# Nanobody interface swaps against a Chloroflexota PLAT domain-containing protein

Target: MSIIEWEDKLVKQNTYTIWIRTGDDALAGTDSNVFIQLFGTTGKTESIHLPARDIFSFEAGGTDQYVLEVPDIGDLTRCCIGHDDSEGDSGWYVVDVRIADDETDREWLFTFNQWIGKAESGKLFACVDLSH

Starting nanobody: QVQLVESGGGSVQPGGSLRLSCVVSGYPISGMKIGWFRQVPGKGLEWVSGIVGSSGKTYYADSVKGRFTISQDNAKNTVYLQMNSLKPEDTAMYYCAARGEKGYPLSGTTYWGKGTQVTVSS

This is the structural model for those sequences.
């Protein structure tokens, strides 16, 4: 084990449980690859691929749950979520993303209430900041 | 009213084969996503396989790739799961489930069958 690998193993990790709600509209869901990026008081994650767990992942009216282990970034301040539009056209409507820190009592709610990838801009992600 | 009825379960020895059927009534499978899930008592549901009715595109969990084949017959409004090289760990209650595809009616609701038992043992 190299010194670099040894130091990498000592980086404090934090575990989050994440719930992503897709809108109820018949067009709201996505089969495209979904990505999330978390920002905190002391850092940010890389863009993280959230693989589909079954044939119904990210469907209209659904909630998709993930458990992420990432380097500690302090308290969450911003969440970005998006897709790569790999499967087509009409976008993805995200209601909100709820995140719980498995180590503490902290929870965060990032309210999106918007289409991602449907607008003329072609923007495939959206970010929500917590105002306090 | 959408209903799903599974059949074709039974007991078989390891290495054997079974074919499950999921007959859908009330809406054409050509506009639905249909999947097979399985459950061992005391454990959660495990996704097994899925098919997109409009395109015929198929998907499989790693645990069944190469052994199971999902297919559709639109004339009979039926989805099949051909299960070959069965192992004791495939023993479970098998359910089919369906949702309308994106942009089709019924995309907001998952419809479930009542299940059919598969038992693999010597």
């Amino acid at each position: 084990m190299s010194i670099i690998e040894w130091e990498d193993k000592l980086v404090k990790q934090n575990t989050y449980t994440i719930w992503i709600r897709t809108g109820d509209d018949a067009l709201a869901g996505t089969d495209s690859n979904v990505f999330i990026q978390l920002f905190g008081t002391t850092g940010k994650t890389e863009s993280i691929h959230l693989p589909a767990r079954d044939i119904f992942s990210f469907e209209a009216g659904g909630t998709d749950q993930y458990v992420l282990e990432v380097p500690d970034i302090g308290d969450l301040t911003r969440c970005c979520i998006g897709h790569d539009d790999s499967e087509g056209d009409s976008g993805w409507y995200v209601v909100d993303v709820r995140i719980a820190d498995d180590e503490t009592d902290r929870e965060w709610l990032f309210t999106f209430n918007q289409w991602i990838g449907k607008a003329e801009s072609g923007k495939l992600f959206a970010c929500v900041d917590l105002s306090h | 009213q959408v209903q799903l009825v599974e059949s074709g379960g039974g007991s078989v020895q390891p290495g054997g084969s079974l074919r499950l059927s999921c007959v859908v009534s009330g809406y054409p499978i050509s506009g639905m996503k249909i999947g097979w899930f399985r459950q061992v008592p005391g454990k959660g549901l495990e996704w097994v396989s899925g098919i997109v009715g409009s395109s015929g595109k198929t998907y499989y969990a790693d645990s069944v790739k190469g052994r199971f084949t999902i297919s559709q017959d639109n004339a009979k409004n039926t989805v099949y799961l051909q299960m070959n090289s069965l192992k004791p760990e495939d023993t479970a209650m098998y359910y089919c489930a369906a949702r309308g595809e994106k942009g089709y009616p019924l995309s907001g609701t998952t419809y479930w069958g009542k299940g059919t038992q598969v038992t693999v043992s010597s």

The site on this PLAT domain-containing protein is mostly loop, with exposed Ile55 and Phe56 near acidic Asp31 and Glu59. Nanobody Lys33 forms salt bridges with both acids, while Phe37, Ala97, Arg99 and Thr110 surround Phe56. CDR3 also hydrogen-bonds to the target's backbone.

All structures and effects on binding are computational predictions, not measurements. Numbering is sequential along each chain, without an antibody scheme. Each step applies swaps to the incumbent, the best nanobody so far.

## Step 1

G50N, A97S, Y104W and S107R together are predicted to impair binding severely. No reliable binding mode emerges. Ala97 lies against target Phe56, where polar serine may fit poorly, and arginine is much larger than Ser107, which hydrogen-bonds to the target's Ala26 backbone.

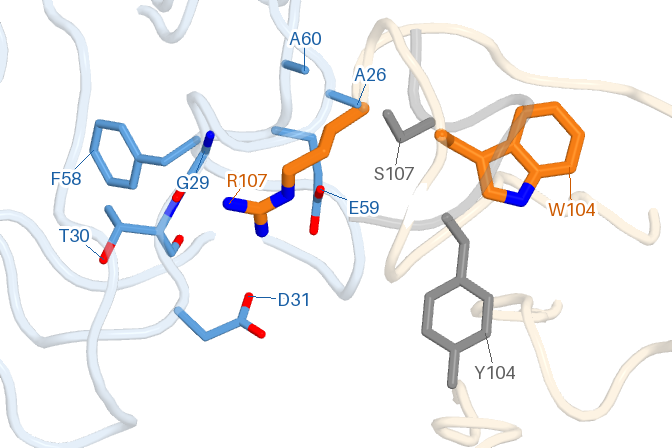
S107R and Y104W overlaid on the incumbent's pose near target Ala26, Glu59 and Ala60, with old side chains gray, new ones orange and target residues blue. These views use one predicted model apiece and draw its polar contacts as dashes; the description keeps to bonds found in a majority of the models.

## Step 2

With I51P, Y59K, A97M and Y104P, the modelled interaction gets much weaker. The nanobody cannot be placed with confidence. Lysine puts a charge where Tyr59 meets target Ile55, methionine may crowd Phe56, and the prolines could distort CDR2 and CDR3.

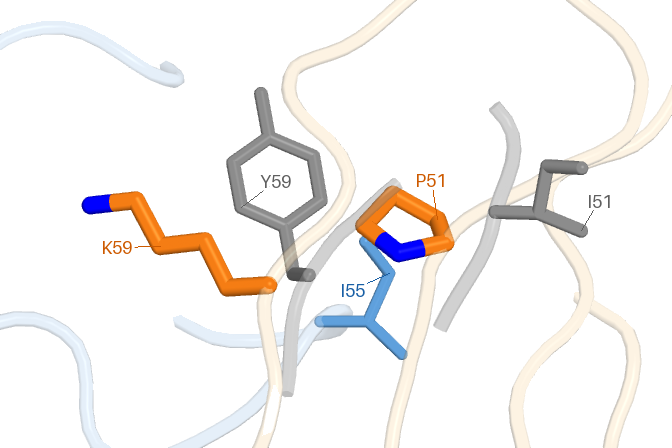
Y59K and I51P overlaid on the incumbent's pose beside target Ile55.

## Step 3

The variant carrying G50R and R99Y is predicted to bind far worse. Its position on the target is uncertain. Arg99 rests against target Phe56 and Glu59 and hydrogen-bonds to the Ala60 backbone, a role that a rigid, neutral ring may fill badly. Arg50 also adds bulk near target Ile55.

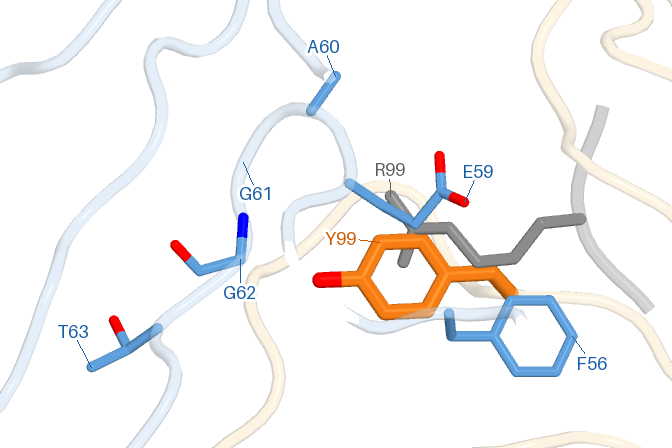
R99Y beside target Phe56, Glu59 and Ala60.

## Step 4

Y59M and S107A are predicted to improve binding, and this variant becomes the incumbent. In CDR2, Met59 keeps the contact with target Ile55. In CDR3, Ala107 trades serine's backbone hydrogen bond for packing against target Ala26. Both pair nonpolar side chains, which plausibly helps, though their contributions cannot be separated.

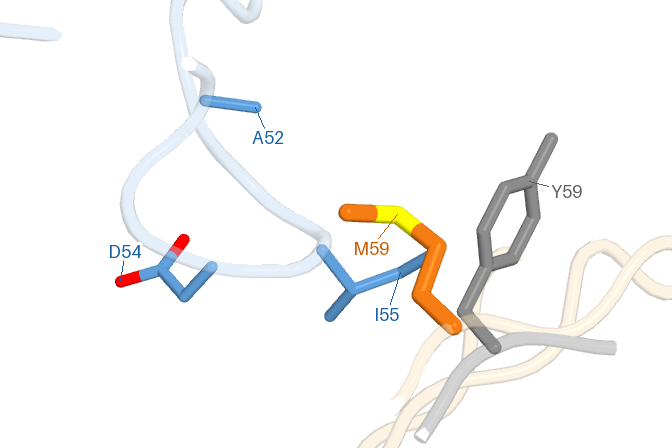
Y59M beside target Ala52, Asp54 and Ile55.

## Step 5

After M59Y and R99W, the modelled interaction weakens sharply. No dependable complex results. The starting design docks with Tyr59, so suspicion falls mainly on tryptophan, which replaces Arg99's flexible, charged chain beside target Phe56 and Glu59.

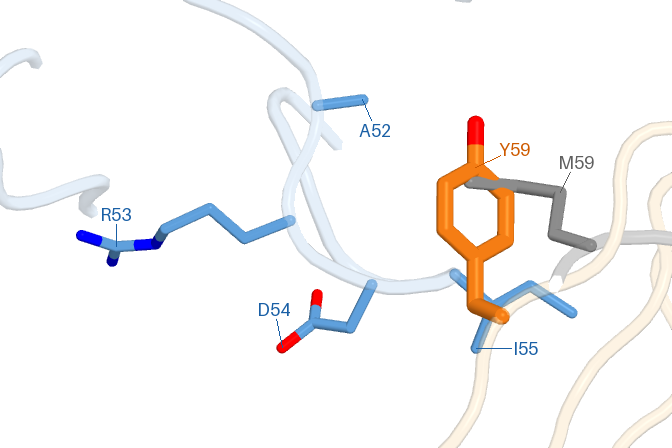
M59Y beside target residues Ala52 through Ile55.

## Step 6

Combining I34D, A98P, G100D and Y104I is predicted to impair binding greatly. The pose is unresolved. These positions only graze the target, so lost contacts explain little. Asp34 and Pro98 may disturb the nanobody's fold, and Asp100 could repel target Glu59.

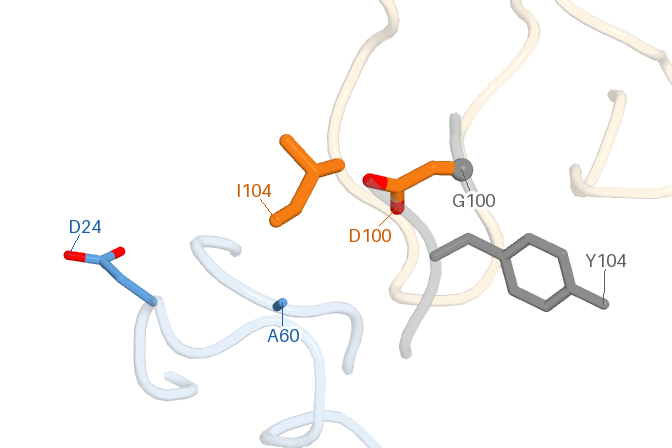
Y104I and G100D overlaid on the incumbent's pose near target Asp24 and Ala60.

## Step 7

With K33H and A98I, the nanobody is predicted to bind worse. In CDR1, His33 still contacts target Ile55, Phe56 and Glu59, but a hydrogen bond to Glu59 replaces the salt bridges to Asp31 and Glu59. Position 98 stays marginal, making the lost charge pairing the likelier cause.

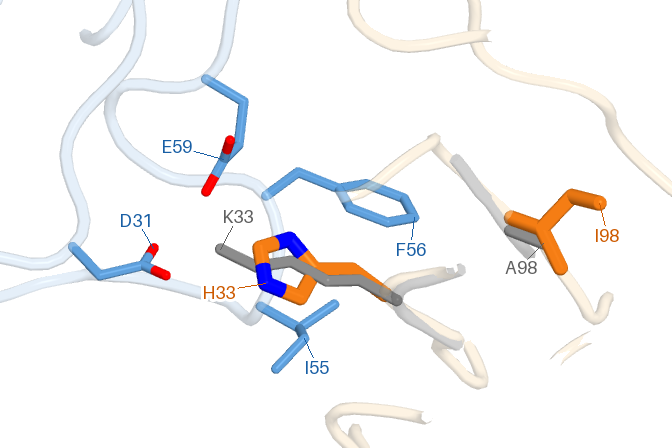
K33H and A98I near target Asp31, Ile55, Phe56 and Glu59.

## Step 8

G35N, I51W, M59Y and K102L make the modelled interaction far weaker. The variant has no trustworthy placement. The incumbent's Lys102 hydrogen-bonds to the target backbone at Leu27, Gly29 and Gly91 and forms a salt bridge with Asp89. Leucine's side chain can do neither, although added bulk at positions 35 and 51 may also contribute.

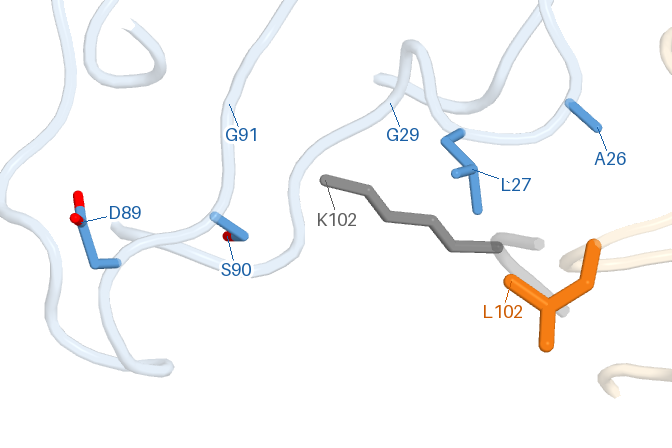
K102L beside target Leu27, Gly29, Asp89 and Gly91.

## Step 9

R99W paired with Y104H is predicted to bind much worse. Docking is again uncertain. Tyr104 only brushes target Ala26, whereas Arg99 engages Phe56, Glu59 and Ala60, so the result adds to the indirect evidence against an aromatic residue at 99.

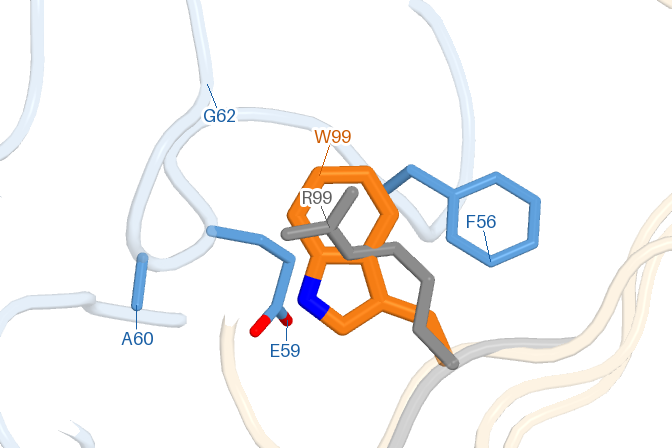
R99W beside target Phe56, Glu59 and Ala60.

## Step 10

I34V, G35R, G50L and M59L are predicted to impair binding heavily. No convincing arrangement is found. Valine and leucine are conservative replacements at 34 and 59, but the other swaps put large side chains on glycines near target Ile55, possibly filling space it needs.

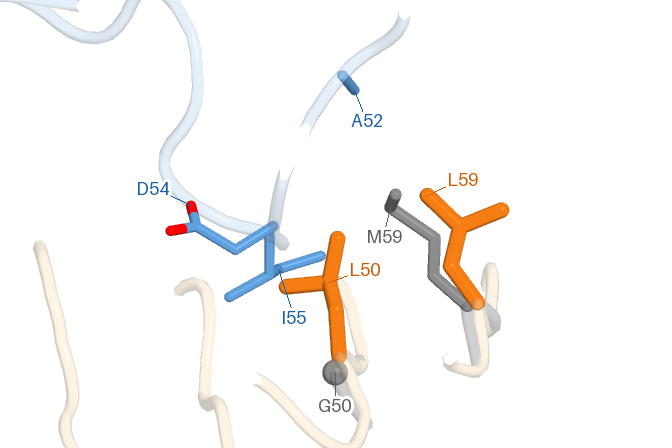
M59L and G50L overlaid on the incumbent's pose near target Ala52, Asp54 and Ile55.

## Step 11

The modelled interaction gets weaker with A98L, R99K, G103S and Y104L. Lys99 retains contact with target Phe56 and Glu59 but lacks the hydrogen bond to Ala60 here. Ser103 loses glycine's backbone-to-backbone hydrogen bond with target Ala26, and neither leucine gains a contact. A shift in CDR3 could explain both missing bonds.

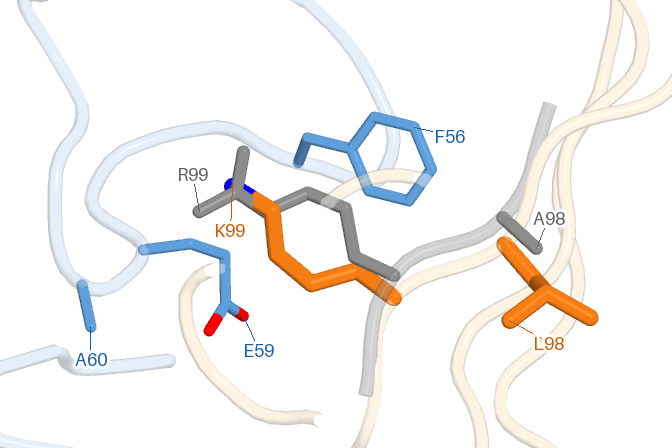
R99K and A98L near target Phe56, Glu59 and Ala60.

## Step 12

A variant with G35S, G50R, G103L and G108S is predicted to bind far worse. Its orientation remains undetermined. Every swap replaces a glycine close to the target. Arg50 may crowd target Ile55, and Leu103 may disrupt the backbone pairing with Ala26.

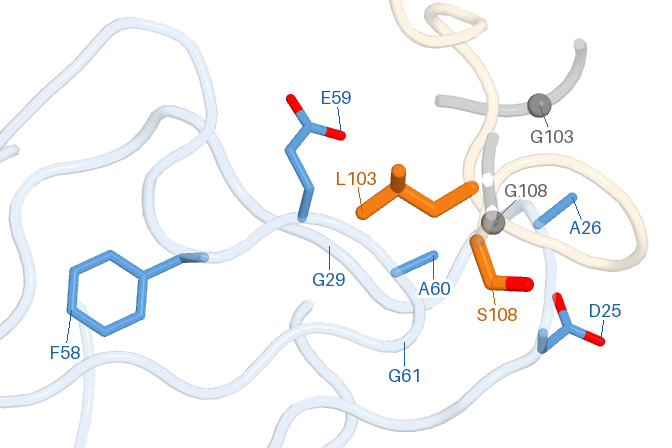
G103L and G108S overlaid on the incumbent's pose near target Ala26, Gly29 and Ala60.

## Step 13

K102Y and A107W weaken the modelled interaction greatly. The complex is too uncertain to assign contacts. Tyrosine removes the charge that Lys102 offers target Asp89 and the neighbouring backbone, while tryptophan may be too large for alanine's place against target Ala26.

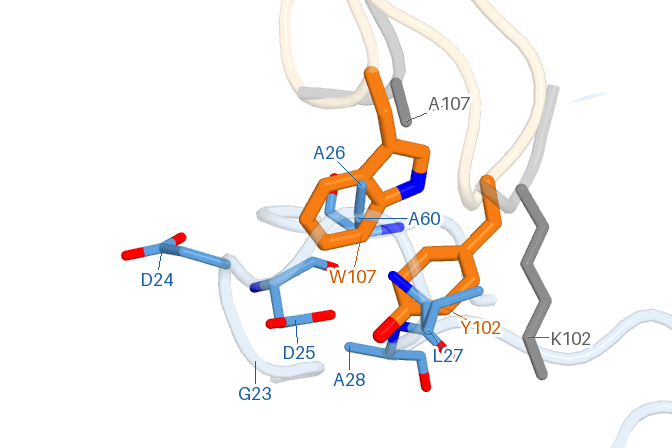
K102Y and A107W overlaid on the incumbent's pose near target Asp24, Ala26 and Leu27.

## Step 14

With V52F, G100D, A107I and T110V, predicted binding is much worse. No well-defined pose remains. Phe52 and Ile107 add bulk near target Ile55 and Ala26 respectively, Asp100 brings negative charge toward Glu59, and Val110 removes a hydroxyl beside Phe56. Any of these could contribute.

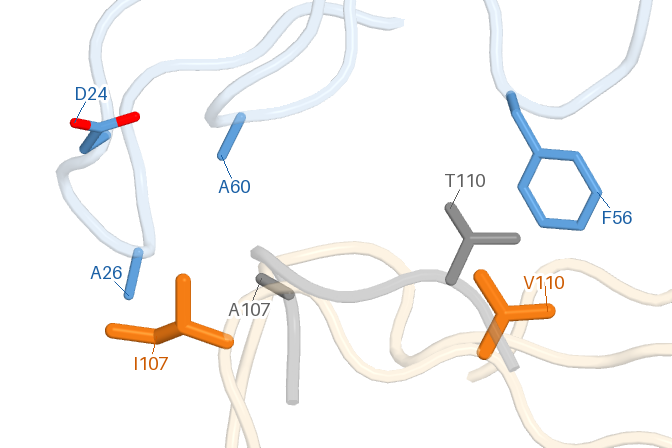
A107I and T110V near target Ala26, Phe56 and Ala60.

## Step 15

R99K, Y104H, L106G and G108S make the modelled interaction stronger, and all four pass into the new incumbent. Lys99 preserves arginine's contacts, this time including the hydrogen bond to the target's Ala60 backbone. His104 stays peripheral, and Gly106 makes no lasting contact. Ser108 now sits against target Asp24 and Ala60, a plausible but unisolated source of the gain.

The loss in step 11 is therefore not an inevitable effect of Lys99, and His104 and Ser108 can also be accommodated.

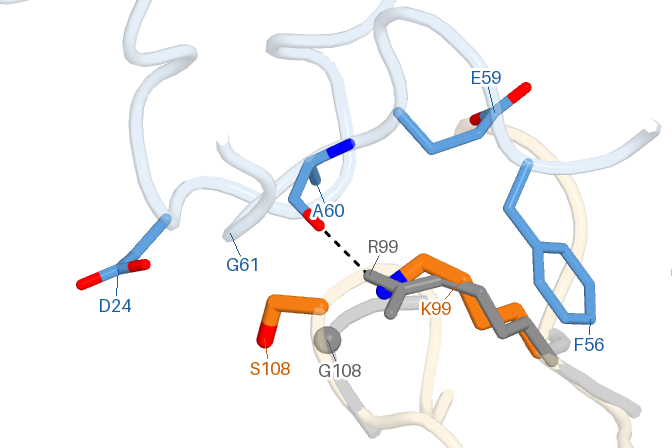
R99K and G108S near target Asp24, Phe56, Glu59 and Ala60.

## Step 16

I34T, M59Y, K99R and A107S are predicted to impair binding. Thr34 loses a faint contact with target Ile55. The other swaps restore starting residues: Tyr59 and Arg99 keep the same partners, and Ser107 exchanges packing against target Ala26 for a backbone hydrogen bond. The direction agrees with step 4, but the contacts identify no single cause.

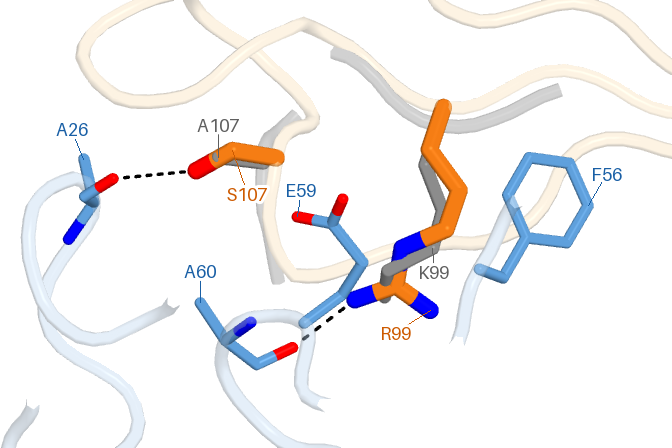
K99R and A107S near target Ala26, Phe56, Glu59 and Ala60.

## Final design

The best design comes from step 15 and carries Y59M, R99K, Y104H, L106G, S107A and G108S. It is predicted to bind far better than the starting nanobody, with moderate confidence in the modelled interface.

Final nanobody: QVQLVESGGGSVQPGGSLRLSCVVSGYPISGMKIGWFRQVPGKGLEWVSGIVGSSGKTMYADSVKGRFTISQDNAKNTVYLQMNSLKPEDTAMYYCAAKGEKGHPGASTTYWGKGTQVTVSS

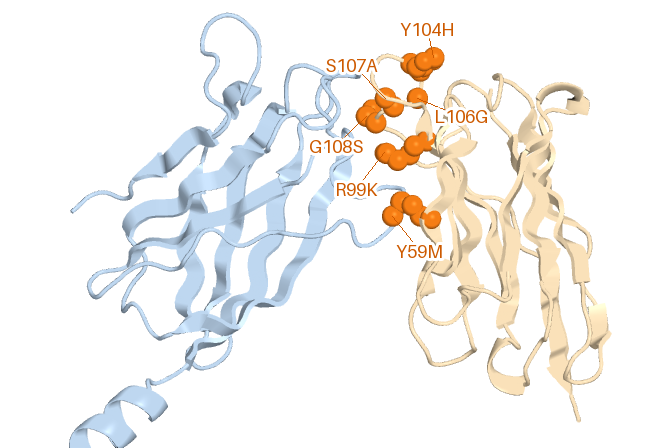
The final complex, with the target pale blue, the nanobody pale orange and side chains differing from the start as orange spheres.

## What the target wants from a binder

The predictions favor flexible, positively charged side chains at three nanobody positions. Lys33 pairs with target Asp31 and Glu59, lysine or arginine at 99 spans Phe56, Glu59 and the Ala60 backbone, and Lys102 engages Asp89 and the surrounding backbone.

They also favor nonpolar cover for the target's exposed hydrophobic residues, with Met59 on Ile55 and Phe37 and Ala97 on Phe56, while framework Trp47 meets Arg53 and Asp54. Small residues suit the closest CDR3 approaches: Gly103 and Ala107 at target Ala26, and Ser108 at Asp24 and Ala60.

The modelled results argue against aromatics at 99, uncharged replacements at 33 or 102, aspartate at 100, large residues at 107, and side chains in place of glycines 35, 50 and 103. Because every step combines swaps, these preferences remain inferences.